Client: The target is a VOC domain-containing protein: MKVIGIDHVQLAMPHGGEYEAREFFVDVLGMEEIRKPAHLAINGGCWFTSGNAHIHCGVEHDFMPAQRAHPALLVDDLPSLVTKLEENGYPFTPGKPLDGYRRGDVSDPFGNRIELMQKV

The starting binder is this nanobody, with each chain numbered sequentially: QVQLVESGGGLVQAGGSLRLSCAASGYIDKYKAMGWFRQAPGKEREGVAAMNLRGTFSLYADSVKGRFTISRDKGKNTVYLQMDSLKPEDTATYYCAAMPSLNFKSPHNQWGQGTQVTVSS

This is the structural model for those sequences.
Amino acid sequence: MKVIGIDHVQLAMPHGGEYEAREFFVDVLGMEEIRKPAHLAINGGCWFTSGNAHIHCGVEHDFMPAQRAHPALLVDDLPSLVTKLEENGYPFTPGKPLDGYRRGDVSDPFGNRIELMQKV
Amino acid sequence: QVQLVESGGGLVQAGGSLRLSCAASGYIDKYKAMGWFRQAPGKEREGVAAMNLRGTFSLYADSVKGRFTISRDKGKNTVYLQMDSLKPEDTATYYCAAMPSLNFKSPHNQWGQGTQVTVSS
């Protein structure tokens, strides 16, 4: 028996942050929102997908972003995405070298750390 | 650069109210929120309240929930902090901030000069 993959990564956000989450994950990162099941939608939050990447943004009362914990997302064109991030007010921080990748970090609107990676 | 000018501080008796104002000028587009922090003597600066630039949601420290209300003017980069039911422990210098992230640990905030709030017993 073994783990065979990641189904999704849960991120947290403050109550009422759904618009800001959509602006970042859909409009800037180019993901698509998918519909939550109705019984889960009562609690707020929103779900995003792009290829095999699934991000769930859930409401957390007393939200504070984690300092180290983060997802790492594969992207097809990191330099172009970095330009778009910076134009939309999301500063990009280049990461330490990792052979075979371009990479670095951005914060989502709530301060969650998001690593972005491109295979090279 | 964004510039922030606070006003409205002062001396008030416990149980009283004050309203702080912060006017922002310059480049606000690089920020996600405006908010209020405070610093009492001998303590670290702490978050009090913050609001996204659209004015559609706000964050509060637990110690001020139900007593303080952050708001903003439509069409202006001005935020307000209505402080009701003030307590002596609310005594601090209050700072306006332009915040890159919608959380109280946001790095690289731009700060105002601060306004003193003193709550007497």

Consultant: The structures and the binding changes all come from a computational model, so they are predictions rather than measurements.

Client: Is the Arg54→Lys variant, in the binder's CDR2, going to bind the target worse?

Consultant: Yes, it is predicted to bind worse. Lysine keeps the positive charge but offers fewer hydrogen bonds than arginine. Neither the starting nanobody nor this design has a reliable placement on the target, so no contact explains the decline.

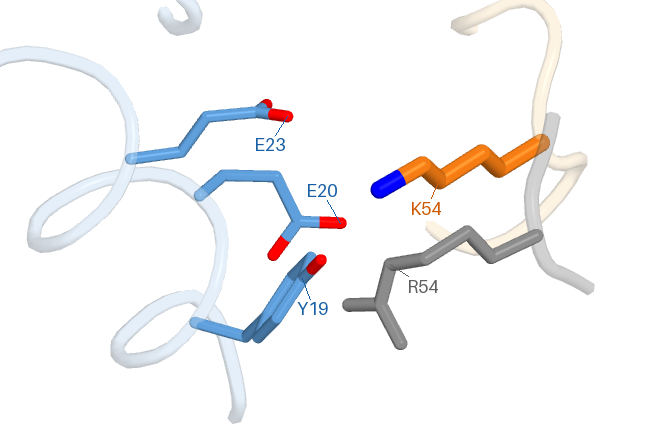
Arg54→Lys with target Tyr19, Glu20 and Glu23, showing the old side chain in gray, the new one in orange and target residues in blue. These views use one predicted model apiece and draw its polar contacts as dashes; only those that persist from model to model count as bonds in the text.

Client: Is binding enhanced by Ser101→Tyr in CDR3?

Consultant: No, predicted binding is diminished. A small polar side chain becomes a large aromatic one, but the binder's position is uncertain with either, so I can't say whether bulk is the problem.

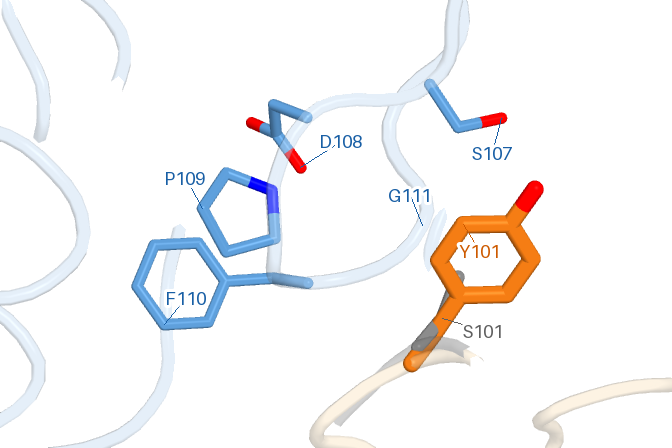
Ser101→Tyr with the target stretch from Ser107 to Gly111.

Client: Would Leu102→Arg, next along CDR3, likely compromise the binder's hold?

Consultant: Yes, the modelled hold weakens. The mutation replaces a hydrophobic side chain with a long, positively charged one. No dependable binding arrangement emerges, which leaves the cause open.

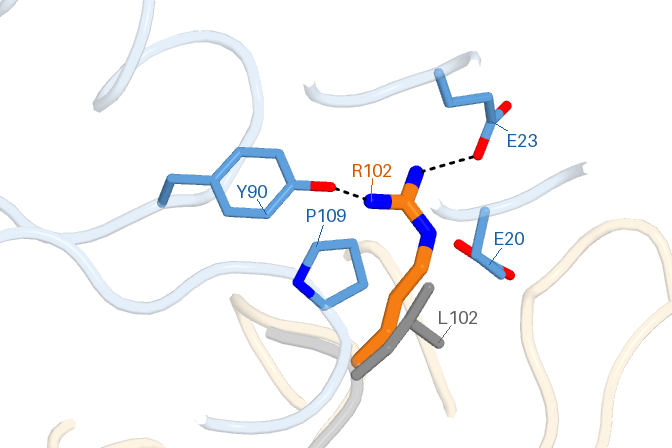
Leu102→Arg with target Glu20, Glu23, Tyr90 and Pro109, the old binder overlaid on the new pose.

Client: Is Thr56→Ala in CDR2 harmful or helpful to the complex?

Consultant: Harmful, by the prediction. Alanine lacks threonine's hydroxyl and its branching. Either could matter, but neither version is placed securely enough to identify a lost interaction.

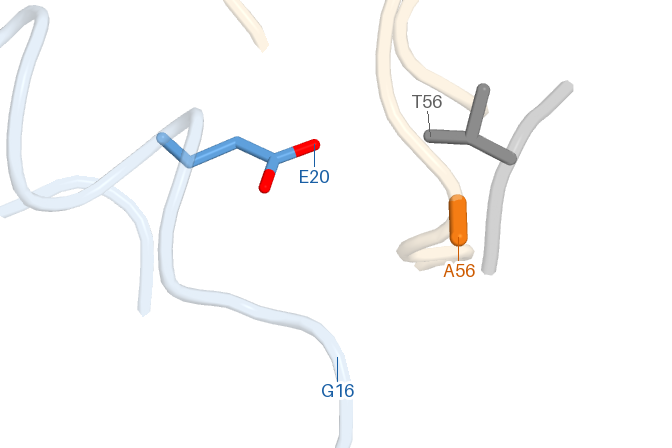
Thr56→Ala with target Gly16 and Glu20.

Client: What happens to binding if we go with Arg54→Phe?

Consultant: It is expected to get weaker, again without trustworthy contacts. Both a positive replacement and an aromatic one fall short at this CDR2 position, which may mean that arginine offers something beyond charge or size alone.

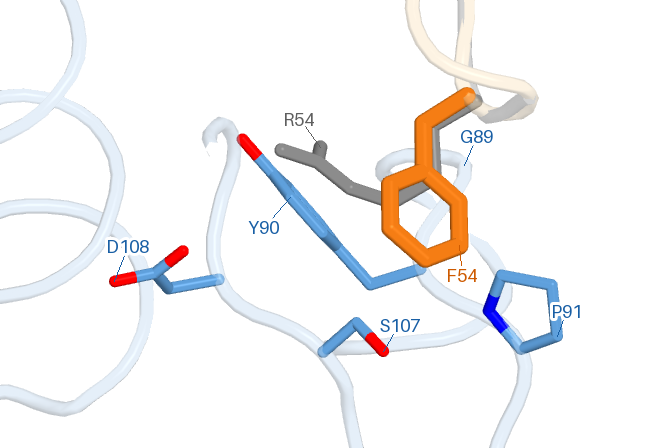
Arg54→Phe with target Gly89, Tyr90, Pro91, Ser107 and Asp108, the old binder overlaid on the new pose.

Client: Is the Phe57→Arg variant going to bind worse?

Consultant: Yes, the model has it binding worse. CDR2 trades an aromatic ring for a charge that is costly to bury, though the docking is too uncertain to confirm that explanation. The starting nanobody remains the parent sequence.

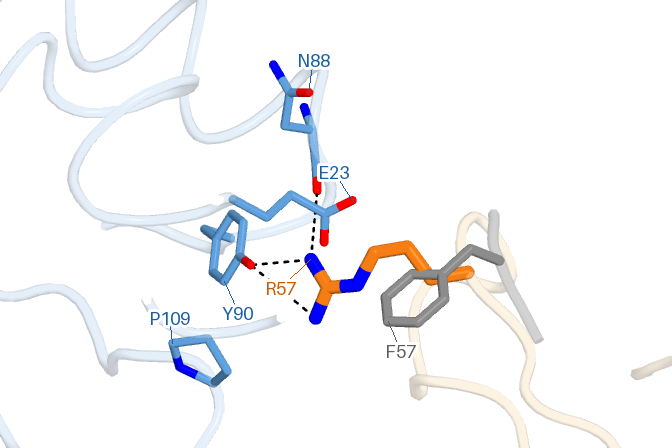
Phe57→Arg with target Glu23, Asn88, Tyr90 and Pro109, the old binder overlaid on the new pose.

Client: Is binding enhanced by Leu102→Pro in CDR3?

Consultant: Yes, predicted binding is enhanced. The leucine version has no settled placement, whereas this design does, with binder Pro102 resting against target Pro109. Proline restricts the backbone, so it may hold CDR3 in a suitable shape as neither leucine nor arginine can, while providing a compact nonpolar surface. This design becomes the parent sequence.

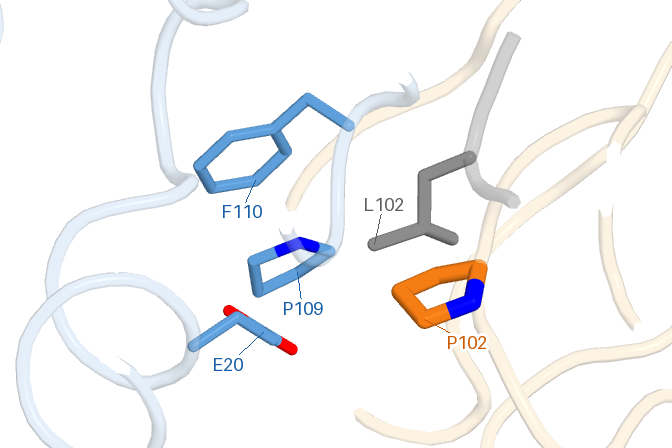
Leu102→Pro with target Glu20, Pro109 and Phe110.

Client: Would Thr56→Asp likely compromise the hold on the target?

Consultant: Yes, severely, according to the model. In the parent sequence, Thr56 in CDR2 lies against target Gly16 and hydrogen-bonds to its backbone. With aspartate, the binder has no convincing placement. Like alanine, aspartate lacks the hydroxyl donor, which may account for both results, and its charge may also repel target Glu20.

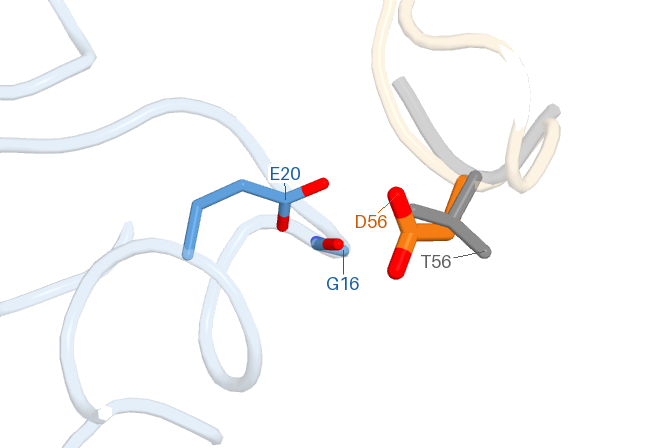
Thr56→Asp with target Gly16 and Glu20, the variant overlaid on the parent pose.

Client: Is Asn52→Leu in CDR2 harmful or helpful?

Consultant: It is predicted to be very harmful. Binder Asn52 hydrogen-bonds to target Glu20, and with leucine the complex becomes poorly defined. Leucine is similar in size but cannot donate that bond, so it probably leaves the carboxylate facing a greasy surface.

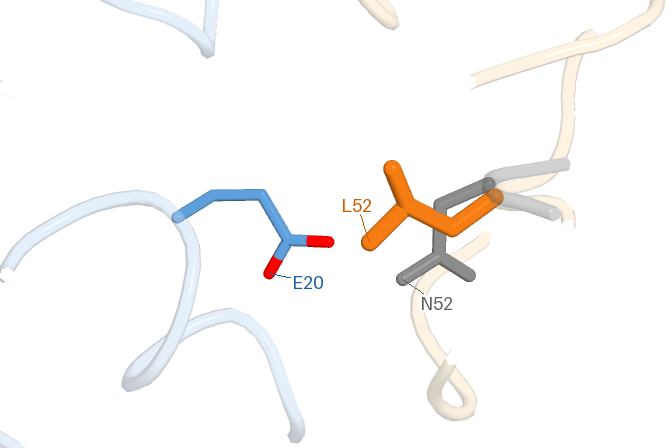
Asn52→Leu with target Glu20, the variant overlaid on the parent pose.

Client: What happens to binding with Ser101→Asn in CDR3?

Consultant: Computed binding improves greatly. Serine only grazes target Gly89 and Tyr90, while asparagine sits against target Gly111, and the binder shifts. Binder Lys32 gains a hydrogen bond to the backbone of target Asn88 and contact with Tyr90. Binder Thr56 leaves target Gly16 to hydrogen-bond with Glu20, and binder Pro102 loses its contact with target Pro109.

The gain may come from this whole rearrangement. Tyrosine's earlier result suggests that added size alone is not enough, although that design lacks Pro102. Asn101 joins Pro102 in the parent sequence.

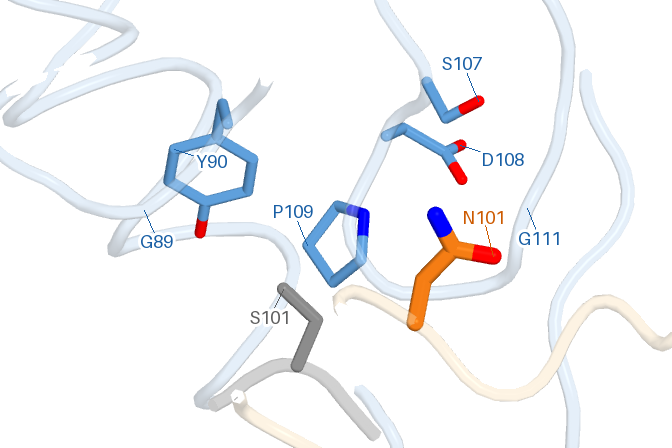
Ser101→Asn with target Gly89, Tyr90, Ser107, Asp108, Pro109 and Gly111.

Client: Is the Asn52→His variant going to bind the target worse?

Consultant: Yes, far worse in the prediction. Binder Asn52 still hydrogen-bonds to target Glu20 after the shift, and the histidine design cannot be placed reliably. Histidine can donate hydrogen bonds, but its ring is larger and presents them differently. Together with leucine's result, this suggests the site needs both the polarity and the shape of asparagine.

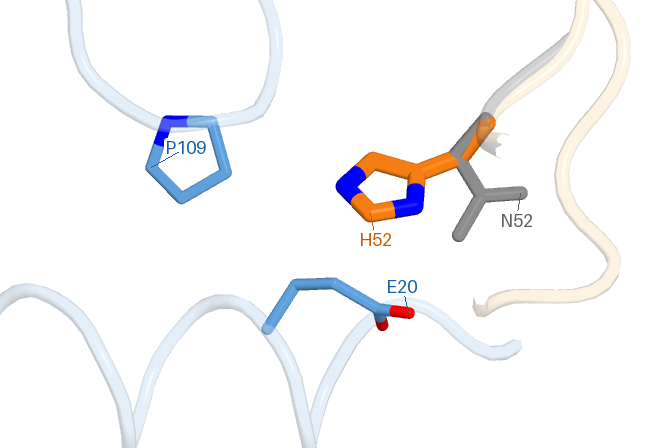
Asn52→His with target Glu20 and Pro109, the variant overlaid on the parent pose.

Client: Is binding enhanced by Lys32→Ser in CDR1?

Consultant: No, expected binding is sharply diminished. The lysine hydrogen-bonds to the backbone of target Asn88 and lies along Gly89 and Tyr90. With serine, the docking becomes uncertain. Serine is probably too short to reach those partners, and it also removes a positive charge from a binder facing an acidic site.

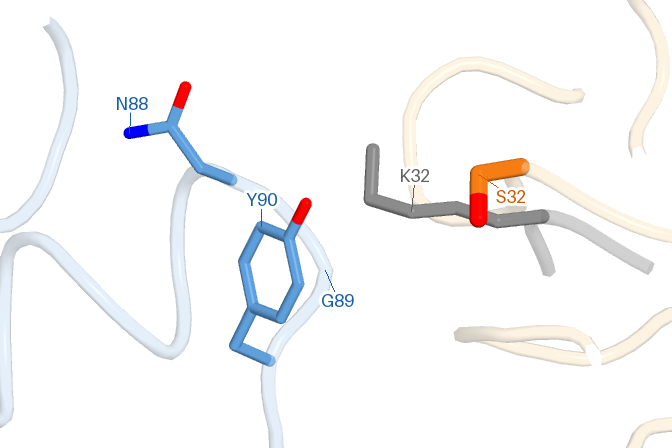
Lys32→Ser with target Asn88, Gly89 and Tyr90.

Client: Would Lys105→Leu in CDR3 likely compromise the hold?

Consultant: Yes, the predicted hold loosens. Lysine only brushes target Gln67, whereas leucine makes fuller contact with it, so the contacts don't explain the loss. Perhaps this polar spot suits a charged side chain better than a hydrophobic one.

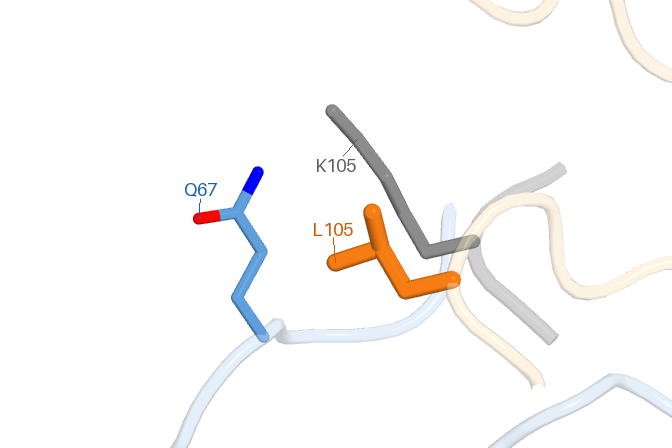
Lys105→Leu with target Gln67.

Client: Is Pro102→Asp harmful or helpful to the complex?

Consultant: Strongly harmful, as modelled. In the current parent sequence, Pro102 rests on target Phe110, while the aspartate design has no clear binding arrangement. Aspartate frees the CDR3 backbone and brings charge toward a nonpolar patch. Since leucine and arginine also fare worse than proline, I infer that the ring's shape or rigidity matters beyond hydrophobicity.

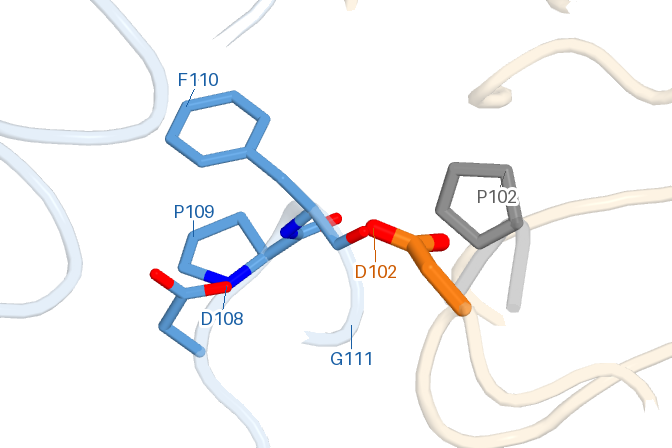
Pro102→Asp with target Asp108 through Gly111, the variant overlaid on the parent pose.

Client: What happens if we go with Asn103→Tyr in CDR3?

Consultant: Predicted binding gets much weaker. Binder Asn103 fits against target Pro65 and Gly111 and hydrogen-bonds to the Gly111 backbone. Tyrosine leaves the binder's position in doubt. Its ring is plausibly too large for that space, with its hydroxyl too far out to replace the amide's bond.

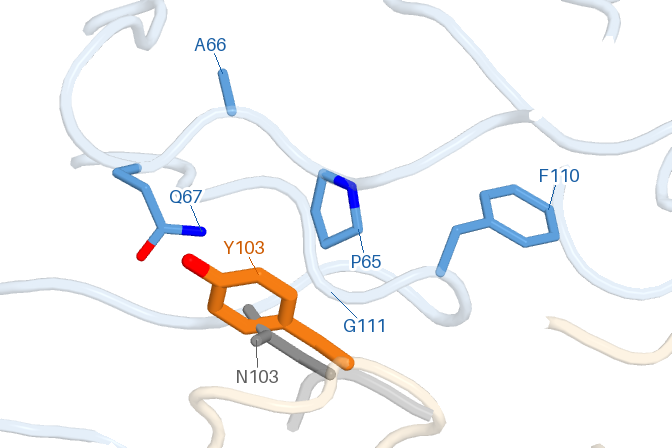
Asn103→Tyr with target Pro65, Ala66, Gln67, Phe110 and Gly111, the variant overlaid on the parent pose.

Client: Is the His108→Trp variant, also in CDR3, going to bind worse?

Consultant: No, it is predicted to bind far better. Histidine contacts target Pro91, while tryptophan spreads across target Glu87, Asn88 and Gly89, where a helix gives way to a loop. Its broad ring probably covers that surface more fully.

The binder shifts too, which may contribute. Its Asn52 now presses against target Glu20, and its Arg54 and Thr56 gain hydrogen bonds to the backbone of target Gly16. In exchange, Thr56 loses its bond to target Glu20, and binder Lys32 loses its bond to target Asn88 and its contact with Tyr90. The mutation is kept.

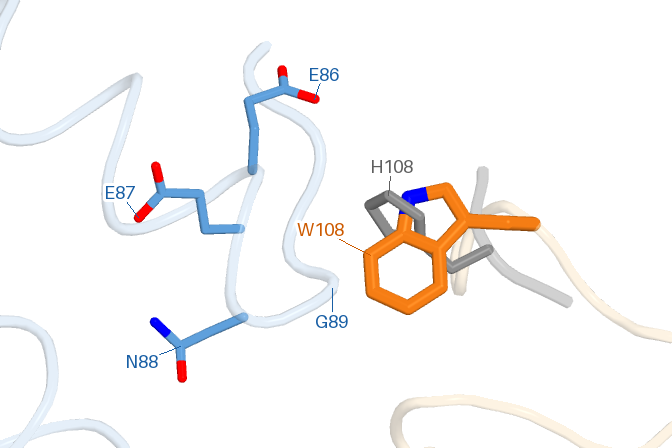
His108→Trp with target Glu86 through Gly89, the old binder overlaid on the new pose.

Client: Which design is best overall?

Consultant: The one combining Ser101→Asn, Leu102→Pro and His108→Trp. It has a confidently modelled interface and is predicted to bind far better than the start. Its sequence is: QVQLVESGGGLVQAGGSLRLSCAASGYIDKYKAMGWFRQAPGKEREGVAAMNLRGTFSLYADSVKGRFTISRDKGKNTVYLQMDSLKPEDTATYYCAAMPNPNFKSPWNQWGQGTQVTVSS

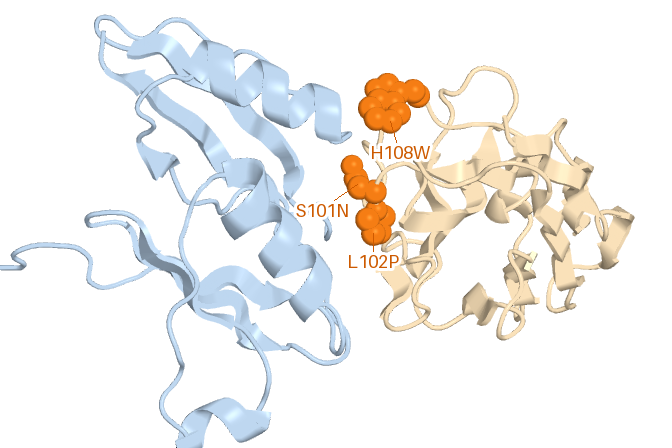
The whole final complex, with the target pale blue, the binder pale orange and the side chains that differ from the start as orange spheres.

Client: So what does this target want from a binder?

Consultant: In CDR3, the predictions favor small amides on either side of a proline. In the final complex, binder Asn101 hydrogen-bonds to the backbone of target Gly89 and lies against Tyr90. Binder Pro102 meets target Pro109, and binder Asn103 bonds to the backbone of target Asp108 and, through its own backbone, to that of Pro109. Farther along, a broad aromatic is favored at 108, covering target Glu87 to Gly89, beside binder Pro107 on target Gly89 and Pro91.

Around the target's acidic helix, they favor positive charges and hydrogen-bond donors. Binder Lys32 forms a salt bridge with target Glu23. Target Glu20 takes a salt bridge from binder Arg54 and a hydrogen bond from Asn52, while binder Arg54 and Thr56 hold the backbone of target Gly16.

Binder Phe57 and Leu59 add nonpolar contact around target Phe110, and the framework's Asp62 and Lys65 meet the target loop around Met64. Of those four, only position 57 has a mutation to support its role.

Client: And what should a designer avoid?

Consultant: The predictions disfavor aspartate at binder positions 56 and 102, tyrosine at 101 and 103, leucine or histidine at 52, and a short serine at 32. They also favor keeping Arg54, Phe57, Lys105 and the hydroxyl of Thr56. Added bulk is favored at 108, where there seems to be surface to cover, while the asparagine sites appear to need a compact side chain with well-placed hydrogen bonds.